Scientist: The target is a molybdopterin-binding oxidoreductase from Natrialbaceae, possibly one domain of it.

Target sequence: MRDPLLPSLDRPIHLVGDRQVTVTEADLVELPLRSREIEIVCATGDRYTERWQGIPIPELLDLMDPSPETTHLLVDSRDGHRVCIDVETALEGLLAVARDDDPLSTIGDYETRFVATGATGPRTVKGVAHIEAKTLAPDDDPETYERLAPPE

Starting minibinder: NEEEEEKEEVNRESAEEVFAKYVKKLGLDVDKPLSEYQIAKLIYLAREYFEDNGFKLPPNQNYETLKKIAKDLLRRRRRRHRRRRRRRR

Modelled complex:
Amino acid sequence: MRDPLLPSLDRPIHLVGDRQVTVTEADLVELPLRSREIEIVCATGDRYTERWQGIPIPELLDLMDPSPETTHLLVDSRDGHRVCIDVETALEGLLAVARDDDPLSTIGDYETRFVATGATGPRTVKGVAHIEAKTLAPDDDPETYERLAPPE
Amino acid sequence: NEEEEEKEEVNRESAEEVFAKYVKKLGLDVDKPLSEYQIAKLIYLAREYFEDNGFKLPPNQNYETLKKIAKDLLRRRRRRHRRRRRRRR
């Protein structure tokens, strides 16, 4: 087991709730790091369970004071990819910084990845730049808030 | 088996105590409906507590089950609050 895992972040992440907060690498190292097995559902329908290490999404949300009425999160990548995830799914997720104890920065072109069980299709987000708390009405379609990048 | 059933019962009672602790810690009003965010937050905190104590949730203790436990906790707290004075004798 490699120890310690330290988050690496070369660009800040912006959190927007009732407070706006800019999160740096130094801020991330102060937050809890958890290891979780999370099932990823690929666009093909194939299912893979990977072991991820990252900051639980609720710990990040505490920094931005989300409204109690929050129903969804907008999660943006540096590339402009944006997903809109319900809080039930999102709060069980991680801002992952490592997979199988290997820092993401050493195995990919990004330092972070939003991952959560129950996200369908390519609704994991690589290179997270922005997370915003949203309150959608029950008849509001979350997909209208998304900008899904084409597969690479 | 008996050990698995006994653990499940203890975890259920402990879940109610854990939810009550976090409802109080978060300053939530038990007389009002909880929002989706507040319920998801309580679920997160409860799962963290159980995982920190070496318990895995049984397959039938998913989000819906924990949500039902949270609702039952709110109903029991309202009943206990109304009757607490008489039962302290």

All structures and binding outcomes here are predicted from modeled complexes, not measured.

The first mutant swaps Glu36Ala and Glu51Lys in the binder. Glu36 grazes the target's Thr71 and Val87, and Glu51 forms a salt bridge with its Arg36. What happens?

Colleague: Predicted affinity is about unchanged, so neither swap stays. Ala36 grazes Val87 and Glu88, Lys51 puts a positive charge near Arg36, and the binder's Asp52 loses its bridge to the target's Arg34. Those bridges may contribute little.

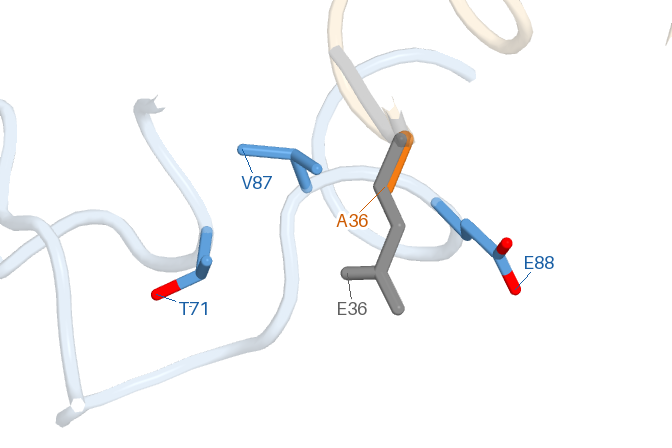
Glu36Ala near target Thr71, Val87 and Glu88, with the old side chain gray, the new one orange and target residues blue. Each close-up shows one of several predicted models, with close polar atoms joined by dashes; the description keeps to bonds found in a majority of the models.

Scientist: What about Glu48Val with Asn60Ser? Glu48, in helix 3, bridges the target's Arg34 and Arg36, while Asn60, in a loop, has no steady contact.

Colleague: Computed binding goes up, making this the best design so far. Val48 rests against Arg34, the binder's Glu51 gains a bridge to that arginine, and Ser60 stays uninvolved. Valine may suit the arginine's hydrocarbon stem, though neither swap is isolated.

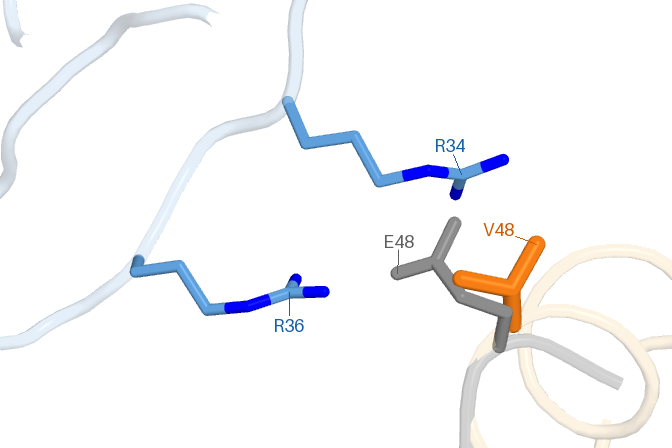
Glu48Val beside target Arg34 and Arg36.

Scientist: On that design, take Gln38Arg, Tyr44Lys, Glu51Asp and Lys67Met. Gln38 touches the target's Pro68, Glu51 bridges Arg34 and Arg36, and Lys67 bridges Glu88. Tyr44 lies against Pro56, Pro58 and Glu59, hydrogen bonding to the last.

Colleague: Predicted affinity falls sharply, with no reliable docking. Losing the aromatic ring against the prolines is a plausible cause, but any of the swaps could contribute.

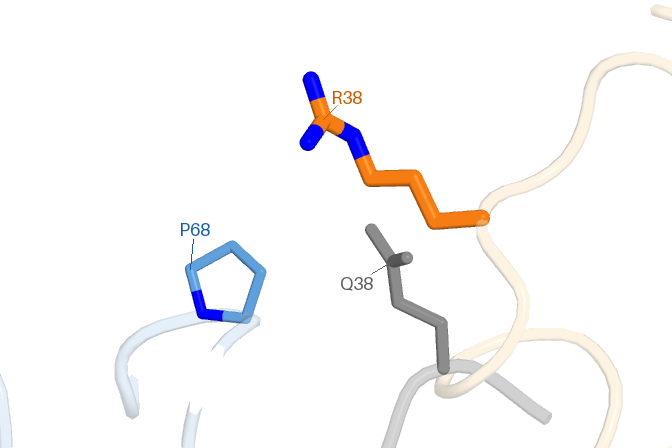
Gln38Arg near target Pro68, laid onto the earlier pose.

Scientist: And Ser35Thr alone? This loop serine hydrogen bonds to the backbone of the target's Pro68.

Colleague: Computed binding holds steady, so serine stays. Threonine keeps the bond and also leans on Pro68, but its extra methyl seems to add little.

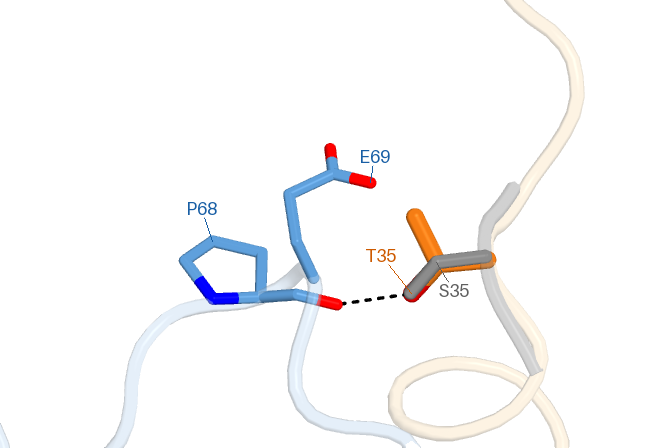
Ser35Thr beside target Pro68 and Glu69.

Scientist: How does Tyr44His fare, given the tyrosine's contacts with the target's Pro56, Pro58 and Glu59?

Colleague: It is predicted to bind far more weakly. Histidine still touches both prolines and hydrogen bonds to Glu59, but no longer nestles against that glutamate. The smaller, more polar ring probably covers this patch poorly.

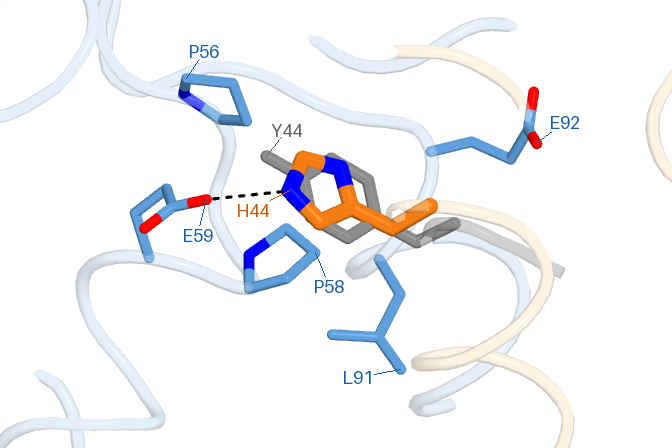
Tyr44His among target Pro56, Pro58, Glu59, Leu91 and Glu92.

Scientist: And Tyr44Trp, at the same patch?

Colleague: Predicted affinity falls, though less steeply. Tryptophan lies against the same residues, and the binder's Tyr37 gains contact with the target's Leu61, but the hydrogen bond to Glu59 disappears. Tyrosine seems to offer both sufficient surface and a well-placed hydroxyl, so it stays.

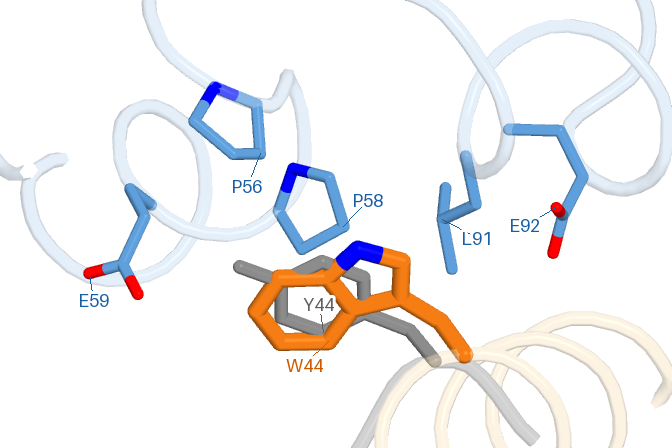
Tyr44Trp among target Pro56, Pro58, Glu59, Leu91 and Glu92.

Scientist: Ala40, in helix 3, sits against the target's Leu91. What does Ala40Gln do?

Colleague: Computed binding barely moves, and alanine is retained. Glutamine reaches Glu88 as well as Leu91. The binder's Lys71 gains a bridge to Glu88, while its Arg47 loses one to the target's Glu92 and its Tyr63 stops resting on Glu88. These and other shifts may cancel.

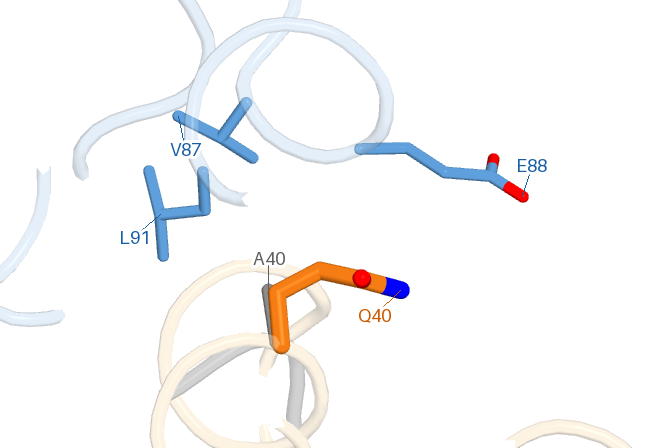
Ala40Gln near target Val87, Glu88 and Leu91.

Scientist: Consider Lys21Tyr, Ser35Thr, Glu36Leu and Arg47Glu. Lys21 has no steady contact, Ser35 bonds to the target's Pro68, and Glu36 grazes Val87. Arg47 bridges Glu92 but sits near the like-charged Arg36.

Colleague: Predicted affinity is much the same, so none is kept. Glu47 bridges Arg36 instead, perhaps an even trade. Thr35 keeps the backbone bond, Leu36 only brushes Val87 and Glu88, and Tyr21 finds no partner. The binder's Tyr37 loses touch with Val87.

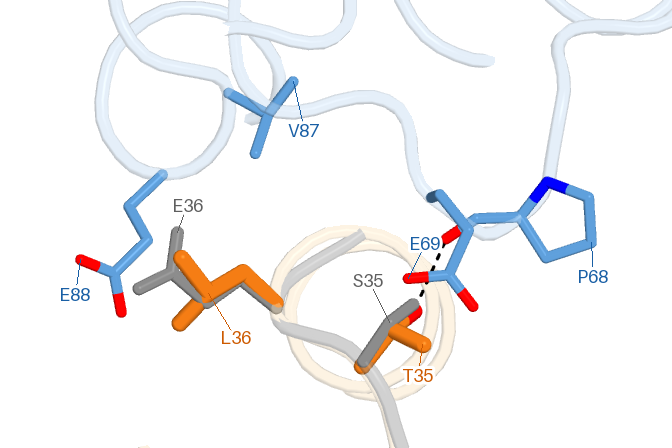
Ser35Thr and Glu36Leu near target Pro68, Glu69, Val87 and Glu88.

Scientist: What of Tyr37Phe, Tyr44Met, Glu51Met and Asp52Asn? Tyr37 covers the target's Pro66, Pro68, Thr70, Val87 and Leu91. Tyr44 holds its proline patch, Glu51 bridges Arg34 and Arg36, and Asp52 bridges Arg34.

Colleague: Computed binding goes down steeply, and no convincing pose emerges. Losing Tyr44 could be enough, judging by the single swaps, so this says little about the others.

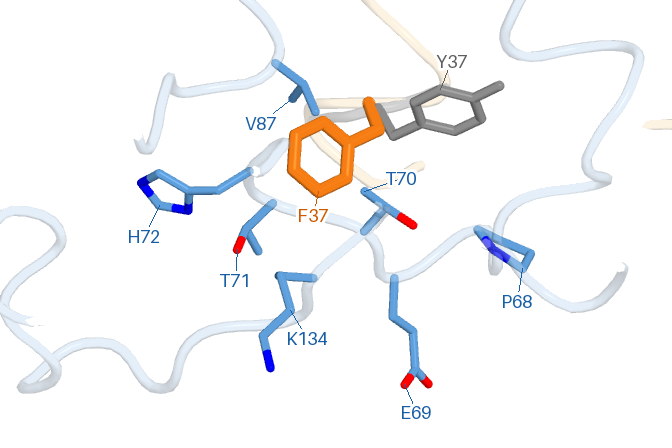
Tyr37Phe laid onto the earlier pose, near target residues including Pro68, Thr70 and Val87.

Scientist: Now Lys21Tyr, Leu34Pro, Glu36Leu and Gln38Asn. Lys21 and Leu34 lack steady contacts, Glu36 grazes the target's Val87, and Gln38 rests on Pro68.

Colleague: This mutant is predicted to bind more tightly and becomes the best design so far. Leu36 now settles against Val87 and Glu88, Asn38 only skims Pro68, and Tyr21 and Pro34 make no lasting contact. Leucine may suit the valine, and proline may stiffen the loop before helix 3. But Lys21Tyr and Glu36Leu appeared earlier in a mutant with no gain, so the credit belongs to the combination.

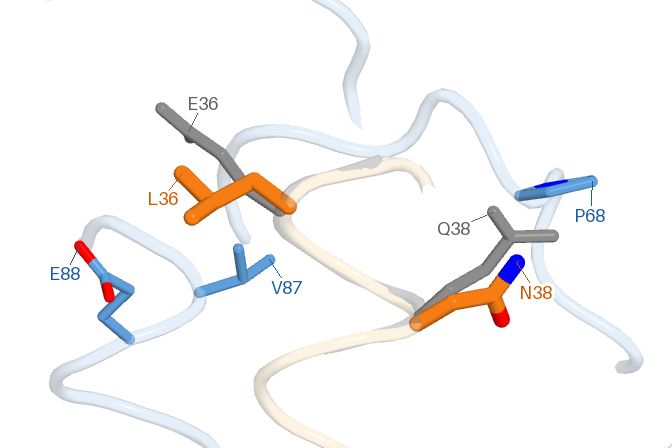
Glu36Leu and Gln38Asn near target Pro68, Val87 and Glu88.

Scientist: Building on that, what about Gln61Met? This loop glutamine has no steady contact with the target.

Colleague: Predicted affinity rises, giving a new best design so far. Methionine makes no steady contact either, and the binder's Tyr37 slips off the target's Val87. The contacts don't explain the gain.

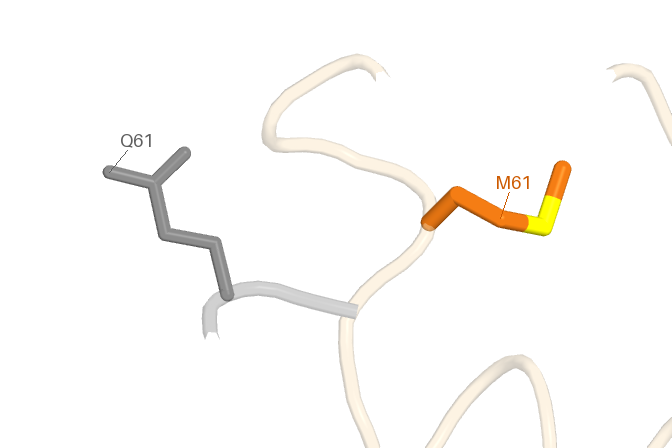
Gln61Met, with the old binder laid onto the new pose and no target residue close enough to draw.

Scientist: Lys41, in helix 3, bridges the target's Asp62. What follows from adding Lys41Glu?

Colleague: Computed binding plunges, with no dependable pose, so lysine stays. The swap likely turns attraction to Asp62 into repulsion, and here a single change is responsible.

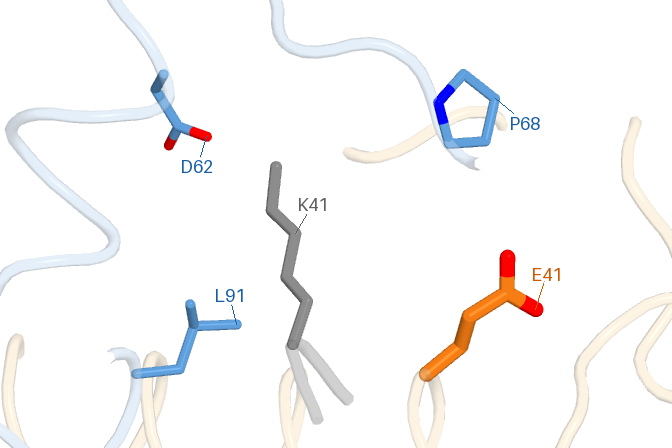
Lys41Glu laid onto the earlier pose, near target Asp62, Pro68 and Leu91.

Scientist: Take Ser35Tyr, Tyr44Lys, Asp52Glu and Tyr63Arg. Ser35 bonds to the target's Pro68, Tyr44 covers Pro56, Pro58 and Glu59, and Asp52 bridges Arg34. Tyr63, in helix 4, lies against Glu88 and Glu92 and hydrogen bonds to Glu88.

Colleague: It is predicted to bind much more weakly and cannot be placed with confidence. Removing Tyr44 is again a suspect, and a bulky ring at 35 may crowd the loop, but the effects can't be separated.

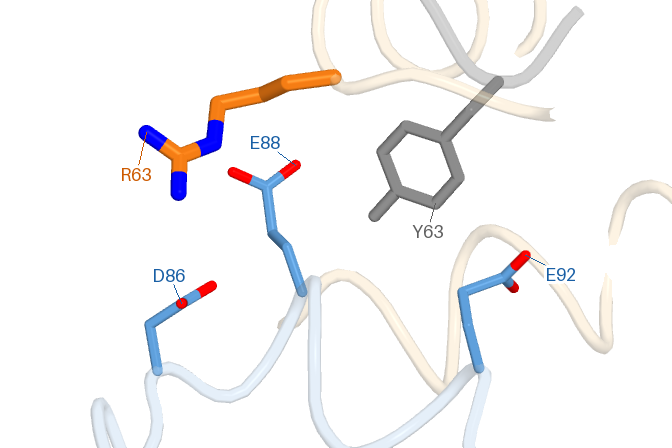
Tyr63Arg laid onto the earlier pose, near target Asp86, Glu88 and Glu92.

Scientist: And Tyr37Asn with Tyr44Phe? Tyr37 now rests on the target's Pro66, Pro68 and Leu91, and Tyr44 still bonds to Glu59 beside the prolines.

Colleague: Predicted affinity falls a long way, leaving the pose uncertain. Asparagine lacks a broad nonpolar face, and phenylalanine lacks the hydroxyl for Glu59. Either loss could matter.

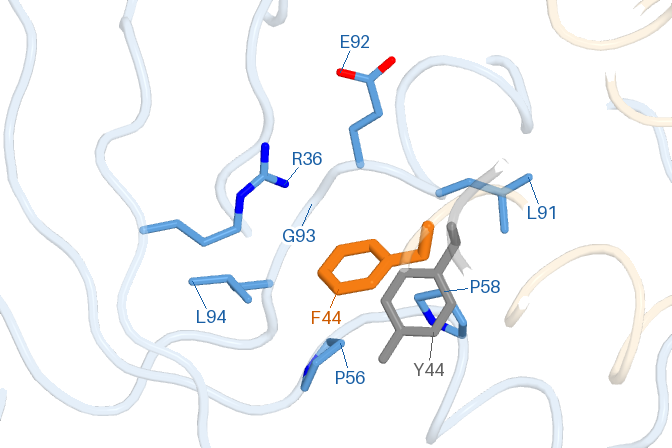
Tyr44Phe among target residues including Pro56, Pro58 and Leu91.

Scientist: What about Leu36Asn, Ala40Ser, Ile43His and Lys67Ser? Leu36 meets the target's Val87 and Glu88, Ala40 meets Leu91, Ile43 grazes Glu92, and Lys67 bridges Glu88.

Colleague: Computed binding goes down heavily, with no trustworthy placement. Making this nonpolar face polar while removing a salt bridge probably undermines the fit, though no single swap can be blamed.

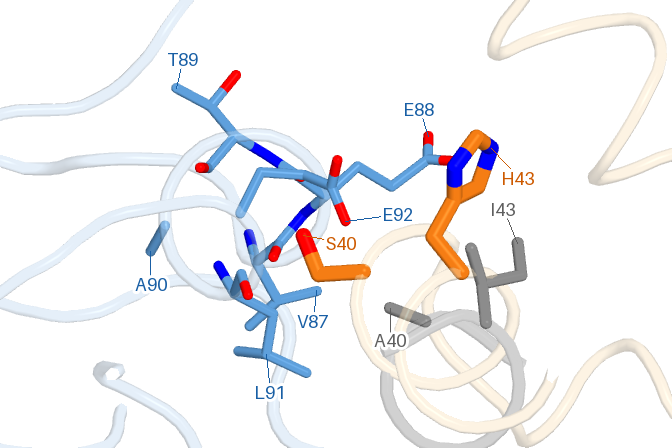
Ala40Ser and Ile43His laid onto the earlier pose, near target residues including Val87, Leu91 and Glu92.

Scientist: Which design is best overall?

Colleague: The one carrying Lys21Tyr, Leu34Pro, Glu36Leu, Gln38Asn, Glu48Val, Asn60Ser and Gln61Met. It is predicted to bind far more tightly than the start, with a confidently modeled interface.

Final sequence: NEEEEEKEEVNRESAEEVFAYYVKKLGLDVDKPPSLYNIAKLIYLARVYFEDNGFKLPPSMNYETLKKIAKDLLRRRRRRHRRRRRRRR

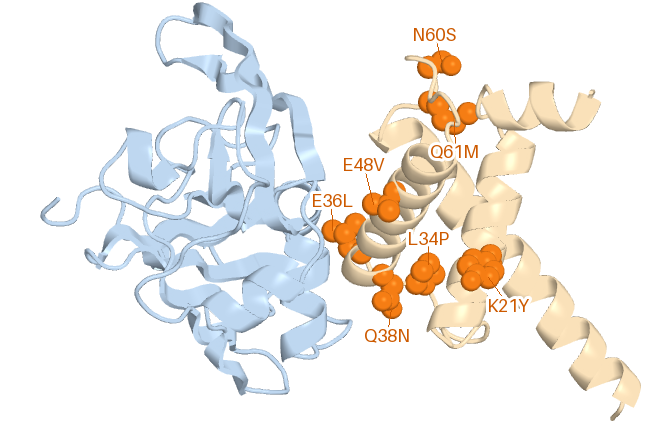
The final complex, with the target pale blue, the binder pale orange and side chains differing from the start as orange spheres.

Scientist: So what does this target want from a binder?

Colleague: The predictions favor an interface built on helix 3. The clearest preferences are tyrosine at 44, against the target's Pro56, Pro58 and Glu59, and a positive Lys41 facing its Asp62. With less direct evidence, they favor nonpolar surface from the binder's Leu36, Tyr37 and Ala40 over the target's Val87, Pro66, Pro68 and Leu91, and from Val48 against Arg34.

Around that core, serine or threonine at 35 bonds to the target's Pro68 backbone, and the binder's Tyr63 and Lys67 engage Glu88. The salt bridges from binder positions 47, 51 and 52 look more negotiable. The predictions argue against replacing Tyr44, even with another aromatic, putting an acid at 41, or making the face around 36, 37 and 40 broadly polar.